Mutations in a nanobody modelled against a TF-B3 domain

The starting design was a 120-residue nanobody that sat against the TF-B3 domain-containing protein of Eutrema salsugineum, using all three CDRs and part of its framework. Every statement about binding here rests on computed structures and scores, not on experiments.

Target: MAQDQEHNQDEELNLELGLALYDPWVIKKTLYDSDVSQQGRLNLPRQDFEDFIIPEMAGDLVQNLGNGVKVKALVVDEEEHIVTFKRKSNGSYILCAGWSAIVKANNFQTNDLIGFCWVNSSDRFYLQRIN

Starting nanobody: QVQLQESGGGLVQPGGSLRLSCAASGSISSMLEIGWYRQAPGKQREQVATIISKGSIDYADSVKGRFTISRDNAKNTVYLQMNSLKPEDTAVYYCNAVFRLPGNALAESWGQGTQVTVSS

Here is the predicted structure of the unmutated complex.
């Protein structure tokens, strides 16, 4: 309850300034050792992706997630990468091919908090380290 | 709030050229992504050309070699130079930008669109 009040107060202040304000980081993922390992895979929170990402994706991309789809991923203020986004047979989601390059280029570490969103106009992920 | 205004559309013969402009009310150098999309009647909107913040440019395959996106930071304007126009380029062309707001927030802005018609 108190945490919701602080969040609501920030939104009201930004609206008073006349800015279009979004919290684009609808997904926040803390990186585990396995997410920054040489295996090159990022495990993604299933329910958050089902709730906030999948409904915004183009249907042809969603239809092919079982085999994996190449999508663009822009790390804010850094470079764009191509990654493979896949729904595994157990229903969980991963980023695989291309993820290790993002980790290396941005020096992502265990315990970093990464924000994610999907921008449907350009069919790409946006990412940012937010801790 | 960043507002985008397109101009430069019109009627042109096949093989002709047009230059579209997208004027932004805020600095385009702070934008994460800015570019052009188009929508023909009965079709889904498609990406034409975008510039991302590090200067990388992404073109749709159908326009590579014919269209060039550029920006003029002094004028807060992004351009789409369209050469060798074909009837299939007929569409409403939209400017779009994604930009960072304070507090790690993002916003997206669309222009109202400008009609391009390629016809003899």
């Amino acid at each position: 309850m108190a945490q919701d009040q602080e969040h609501n107060q920030d939104e009201e202040l930004n609206l008073e300034l006349g800015l279009a304000l979004y919290d684009p980081w609808v997904i926040k993922k803390t990186l585990y050792d396995s997410d920054v390992s040489q295996q090159g895979r990022l495990n993604l929170p299933r329910q958050d992706f089902e709730d906030f990402i999948i409904p915004e994706m183009a249907g042809d991309l969603v239809q092919n997630l079982g085999n994996g789809v190449k999508v663009k991923a822009l790390v804010v203020d850094e470079e764009e990468h191509i990654v493979t986004f896949k729904r595994k047979s157990n229903g969980s989601y991963i980023l695989c091919a291309g993820w290790s390059a993002i980790v290396k280029a941005n020096n992502f570490q265990t315990n970093d908090l990464i924000g994610f969103c999907w921008v449907n106009s350009s069919d790409r992920f946006y990412l940012q380290r937010i801790n | 709030q960043v507002q985008l205004q397109e101009s430069g559309g019109g009627l042109v013969q096949p093989g002709g050229s047009l230059r579209l402009s997208c004027a932004a009310s805020g600095s385009i150098s702070s934008m994460l992504e800015i570019g052009w999309y188009r929508q023909a009647p009965g079709k889904q909107r498609e990406q034409v050309a975008t510039i991302i913040s590090k200067g990388s440019i992404d073109y749709a395959d159908s326009v590579k070699g014919r269209f060039t996106i550029s920006r003029d930071n002094a004028k807060n304007t992004v351009y789409l130079q369209m050469n060798s126009l074909k009837p299939e380029d007929t569409a409403v062309y939209y400017c779009n930008a994604v930009f960072r707001l304070p507090g790690n927030a993002l916003a997206e802005s669309w222009g109202q669109g400008t009609q391009v018609t390629v016809s003899s």

Residues were numbered sequentially along each chain, not by an antibody scheme. CDR1 lay against the target's Tyr126 and Arg124, CDR2 ran along its Lys72–Glu80 stretch, and CDR3 reached its Leu21–Trp25 loop. All mutations were in the nanobody, and each mutant was compared with the parent sequence, the best design up to that point.

The first mutant combined p.Ile52Thr, p.Asp58Tyr and p.Leu106Asp. Ile52 had rested on target Glu80, Asp58 had formed a salt bridge with target Lys72, and Leu106 had lain against target Pro24 and Tyr126. Predicted binding was much weaker, and no reliable pose emerged. The lost ion pair or a carboxylate among nonpolar rings could have been responsible.

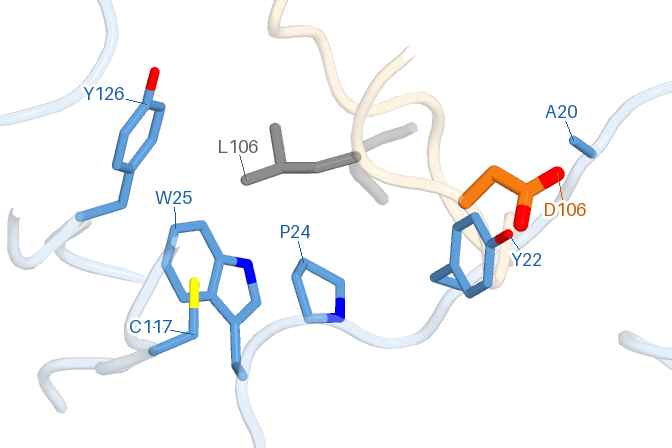
The p.Leu106Asp site near Pro24, Trp25 and Tyr126, with the old side chain gray, the new one orange and target residues blue. Each close-up shows one of several predicted models, with close polar atoms joined by dashes; the text follows the consensus of the predictions, so the two can differ.

Next came p.Lys54Ser, p.Asn96Thr and p.Arg100His. On the target, Lys54 had contacted Glu78 and Glu79, Asn96 had grazed Ser121, and Arg100 had paired with Asp77. This mutant scored far below the parent sequence and could not be placed with confidence. Removing both positive charges from an acidic stretch was a possible cause.

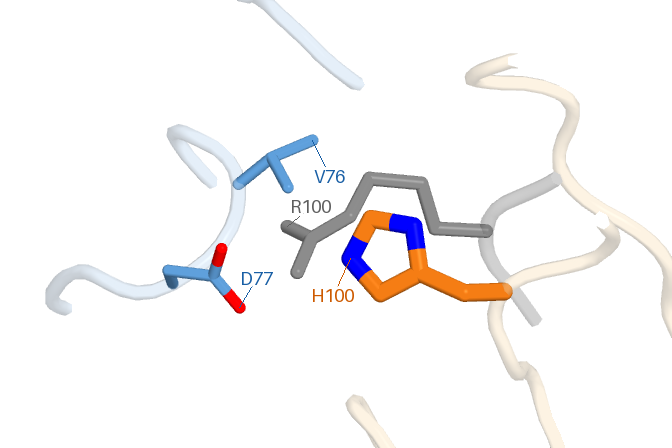
The p.Arg100His site with target Val76 and Asp77.

The pair p.Leu32Phe and p.Lys54Pro replaced a CDR1 leucine touching target Val76 and Tyr126, and the lysine beside target Glu78 and Glu79. Predicted binding was again much weaker, with an uncertain pose. The ring may have crowded its site, or proline may have distorted CDR2.

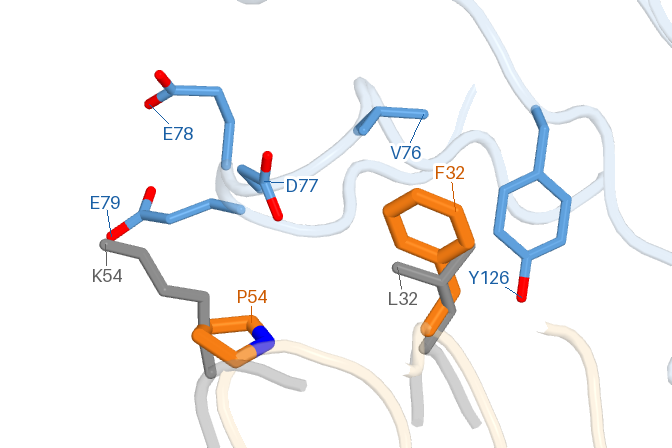
The p.Leu32Phe and p.Lys54Pro sites with target Val76, Glu78, Glu79 and Tyr126.

On its own, p.Ile52Phe enlarged the CDR2 side chain lying on target Glu80. It scored below the parent sequence. No dependable contacts could be read, but a rigid ring may have fitted this polar strand less well than a compact branched group.

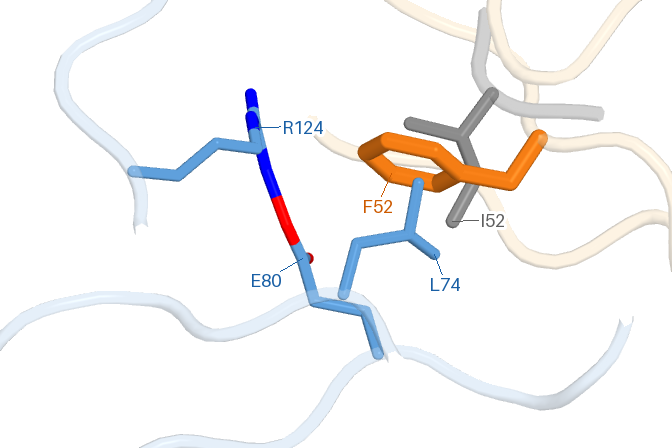
The p.Ile52Phe site with target Leu74, Glu80 and Arg124.

Another mutant joined p.Ile52Phe to p.Arg100Tyr and p.Pro102Glu. Besides the contact with target Glu80, this altered the arginine paired with target Asp77 and a proline with no consistent partner. Predicted binding was far weaker and the placement unresolved. The drop exceeded that for p.Ile52Phe alone, suggesting a further cost from one or both CDR3 mutations.

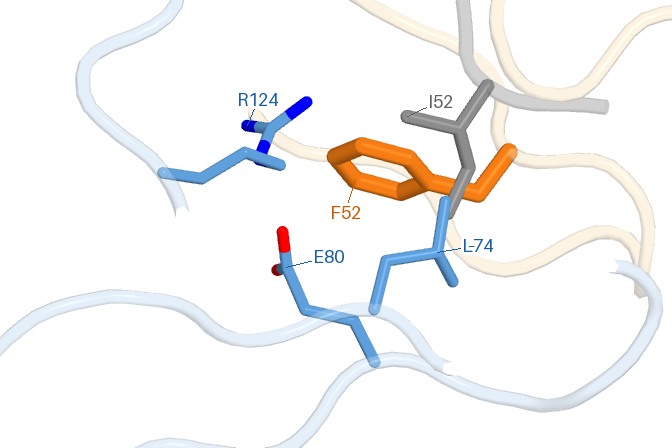
The p.Ile52Phe site in the triple mutant, with target Leu74, Glu80 and Arg124.

In CDR3, p.Val98Ser changed a residue that had pressed against target Tyr126. The mutant scored far below the parent sequence, without a trustworthy pose. A small hydroxyl probably could not replace valine's nonpolar surface against the ring.

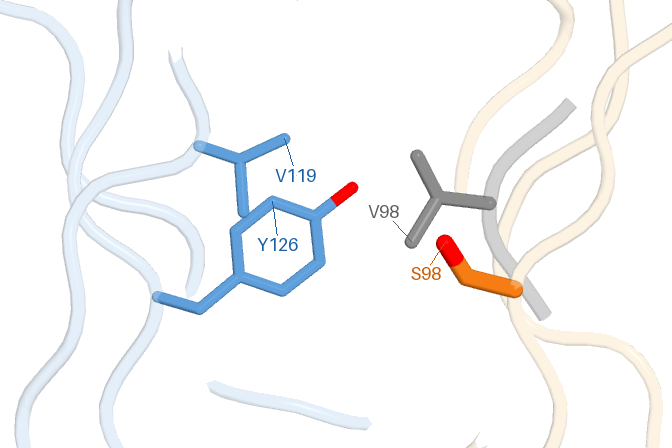
The p.Val98Ser site with target Val119 and Tyr126.

The mutations p.Glu33Gln and p.Leu106Val were tested together. Glu33 had hydrogen-bonded to target Ser122 and Tyr126 and formed a salt bridge with target Arg124, while Leu106 had touched target Pro24 and Tyr126. Much weaker binding was predicted, and the model did not settle on a pose. Either the neutralized charge or valine's shorter reach might have accounted for this.

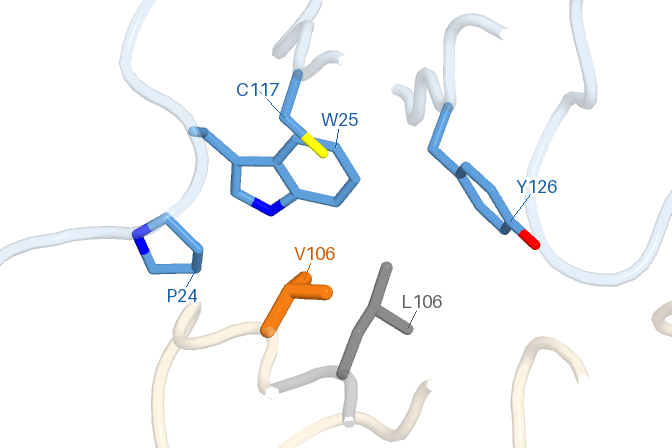
The p.Leu106Val site with target Pro24, Trp25 and Tyr126.

With p.Leu106Trp, the leucine against target Pro24 and Tyr126 became a large aromatic residue. Predicted binding was weaker. Tryptophan kept those contacts and also reached target Trp25, Cys117 and Val119, but the nanobody's Lys54 lost touch with target Glu79. The added bulk may have shifted the nanobody enough to cancel any local gain.

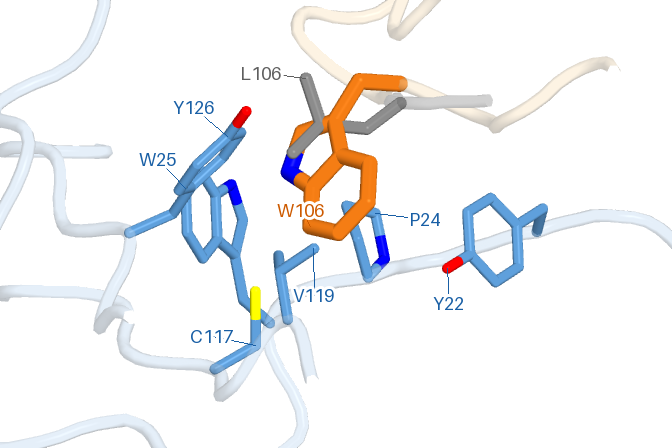
The p.Leu106Trp site with target Pro24, Trp25, Cys117, Val119 and Tyr126.

The single mutation p.Asp58Gln neutralized the CDR2 partner of target Lys72. It scored below the parent sequence and gave no reliable pose. An amide can hydrogen-bond but cannot form a salt bridge, so the charge probably mattered here.

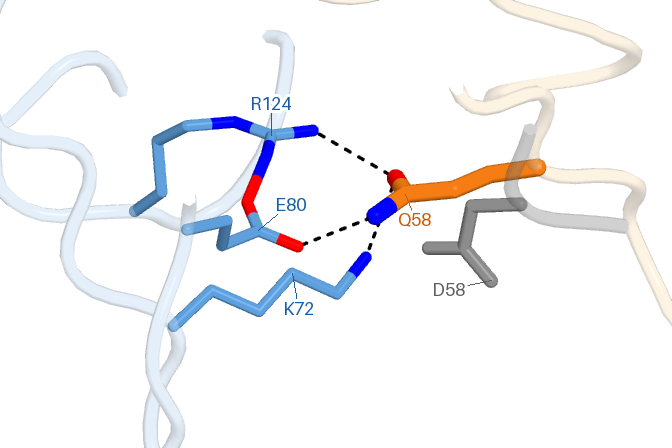
The p.Asp58Gln site with target Lys72, Glu80 and Arg124.

A further mutant carried p.Ser53His, p.Lys54Arg and p.Pro102Val. Ser53 had brushed target Asp77 and Glu78, Lys54 had lain on target Glu78 and Glu79, and Pro102 had lacked a steady partner. Predicted binding was weaker, with the pose in doubt. The charge at position 54 was retained, so added bulk in CDR2 or a looser CDR3 may have been involved.

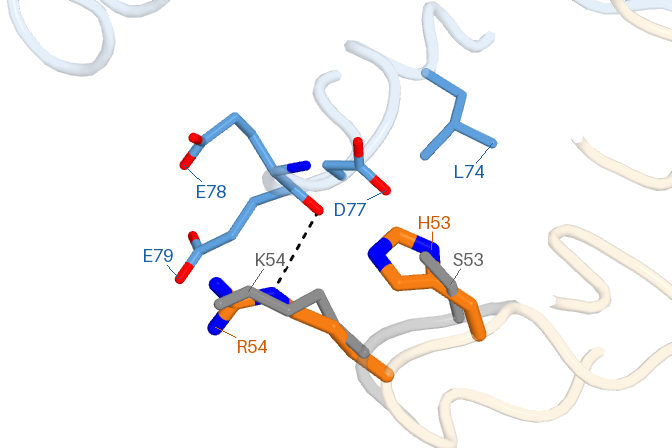
The p.Lys54Arg and p.Ser53His sites with target Asp77, Glu78 and Glu79.

At the base of CDR3, p.Asn96Ser shortened a residue in marginal contact with target Ser121. The mutant scored below the parent sequence. Serine made no consistent contact, while the nanobody's Ala105 gained one with target Tyr22. These changes did not explain the result.

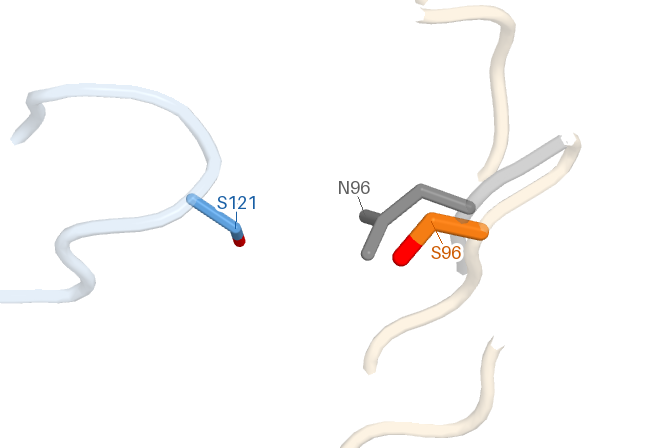
The p.Asn96Ser site with target Ser121.

The mutation p.Leu101Glu replaced the CDR3 leucine resting on target Leu21. Predicted binding was far weaker, and no placement was convincing. A carboxylate was probably ill suited to a leucine-rich loop in an already acidic part of the target.

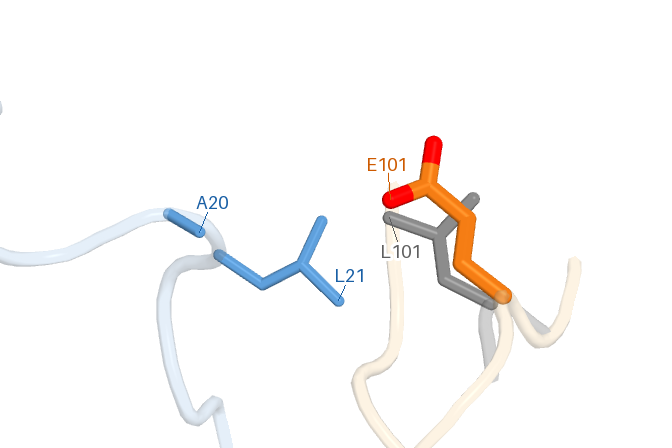
The p.Leu101Glu site with target Ala20 and Leu21.

Late in CDR3, p.Glu108Arg reversed the charge of a residue hydrogen-bonded to target Ser121. It scored far below the parent sequence, and its pose was uncertain. The long, charged side chain may have been unable to keep that bond.

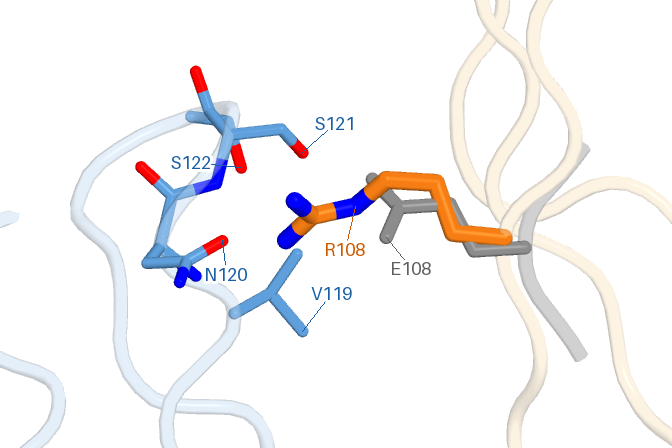
The p.Glu108Arg site with target Val119, Ser121 and Ser122.

At the same position, p.Glu108Gln exchanged the acid bonded to target Ser121 for an amide. Predicted binding was stronger, and this mutant became the parent sequence. Glutamine preserved the hydrogen bond. Taken with the arginine result, this suggested that the site preferred a neutral group of glutamate's size, perhaps because it was easier to bury.

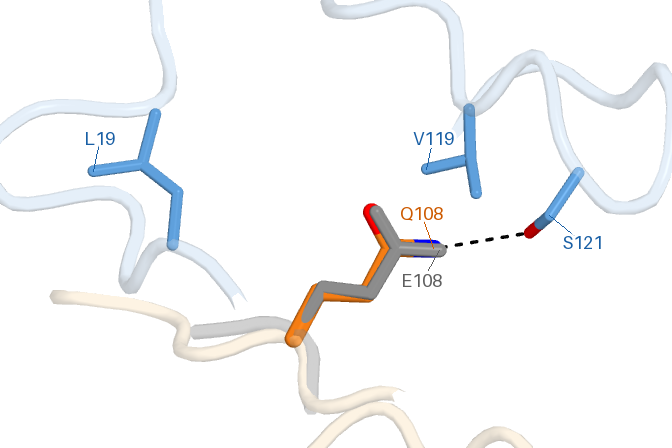
The p.Glu108Gln site with target Leu19, Val119 and Ser121.

On that background, p.Leu32Val and p.Val98Ile altered two residues touching target Tyr126, the first of which also touched target Val76. The mutant scored above the parent sequence, and both mutations were carried forward. Val32 kept the leucine's contacts, Ile98 added target Val119, and the nanobody's Asp58 gained a salt bridge with target Arg124. Redistributing nonpolar bulk may have improved the fit around the tyrosine, although neither mutation was tested alone.

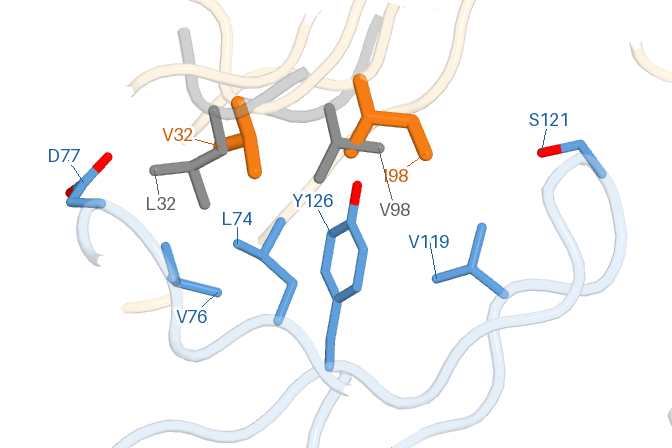
The p.Leu32Val and p.Val98Ile sites with target Val76, Val119 and Tyr126.

The following mutant added p.Thr50Pro, p.Arg100Leu and p.Leu106Ile. On the target, Thr50 had skimmed Arg124, Arg100 had touched Val76 and paired with Asp77, and Leu106 had contacted Pro24, Trp25 and Tyr126. Weaker binding was predicted. Ile106 kept the leucine's partners, Leu100 retained only target Val76, and Pro50 made no steady contact. Elsewhere, the nanobody's Gln47 and Ser53 gained hydrogen bonds to target Arg124 and the target Asp77 backbone, respectively, while Lys54 lost target Glu79. Proline in a strand or the loss of a polar partner for target Asp77 may have outweighed the gains.

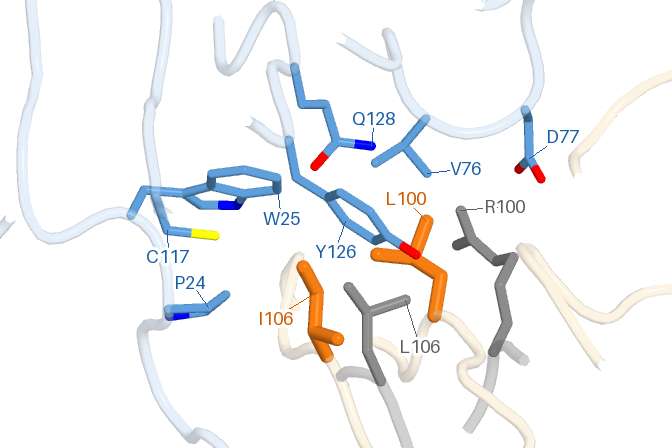
The p.Leu106Ile and p.Arg100Leu sites with target Pro24, Trp25, Val76, Asp77 and Tyr126.

The mutations p.Arg100Gln, p.Leu101Phe and p.Ala105Arg all lay in CDR3. In the parent sequence, Arg100 had engaged target Val76 and Asp77, Leu101 no longer had a steady contact, and Ala105 had only grazed target Tyr22 and Pro24. Predicted binding was stronger, and all three were kept. Gln100 touched the arginine's partners without the salt bridge, and Phe101 nestled against target Leu17, Leu19 and Leu21. Arg105 formed a salt bridge with target Asp10 and lay along target Tyr22 and Asp23.

Elsewhere, the nanobody's Val2 met target Leu19, Ser53 hydrogen-bonded to target Asp77, and Leu106 formed a backbone hydrogen bond with target Tyr22. Its Asp58 lost the salt bridge to target Arg124, and Leu106 lost contact with target Trp25. Wider coverage of the target's N-terminal region probably helped, but no single mutation could be credited.

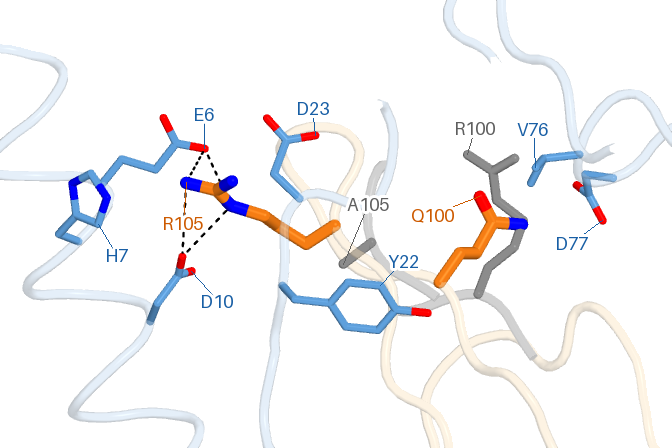
The p.Ala105Arg and p.Arg100Gln sites with target Asp10, Tyr22, Asp23, Val76 and Asp77.

The best design therefore carried p.Leu32Val, p.Val98Ile, p.Arg100Gln, p.Leu101Phe, p.Ala105Arg and p.Glu108Gln. It scored far above the starting design, and its interface was modelled with confidence.

Final nanobody: QVQLQESGGGLVQPGGSLRLSCAASGSISSMVEIGWYRQAPGKQREQVATIISKGSIDYADSVKGRFTISRDNAKNTVYLQMNSLKPEDTAVYYCNAIFQFPGNRLAQSWGQGTQVTVSS

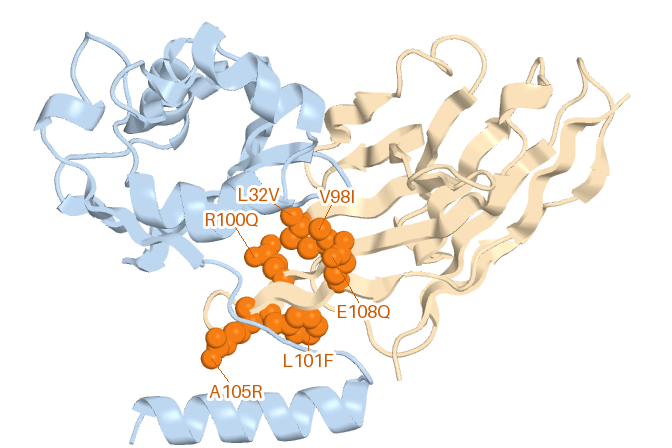
The final complex, with the target pale blue, the nanobody pale orange and side chains that differ from the start as orange spheres.

Overall, the predictions favored moderately sized aliphatic residues at nanobody positions 32, 98 and 106 around target Tyr126, and isoleucine at 52. They favored a hydrophobic residue at 101 for the target's Leu17–Leu21 patch and neutral glutamine at 108 for target Ser121. The best design kept acids at 33 and 58 opposite target Arg124 and Lys72, with Lys54 beside target Glu78 and Glu79 and Arg105 opposite target Asp10. Its glutamine at 100 suggested that a salt bridge there was dispensable. On the evidence of single mutations, the predictions argued against phenylalanine at 52, tryptophan at 106, serine at 96 or 98, glutamate at 101, arginine at 108 and removal of the charge at 58.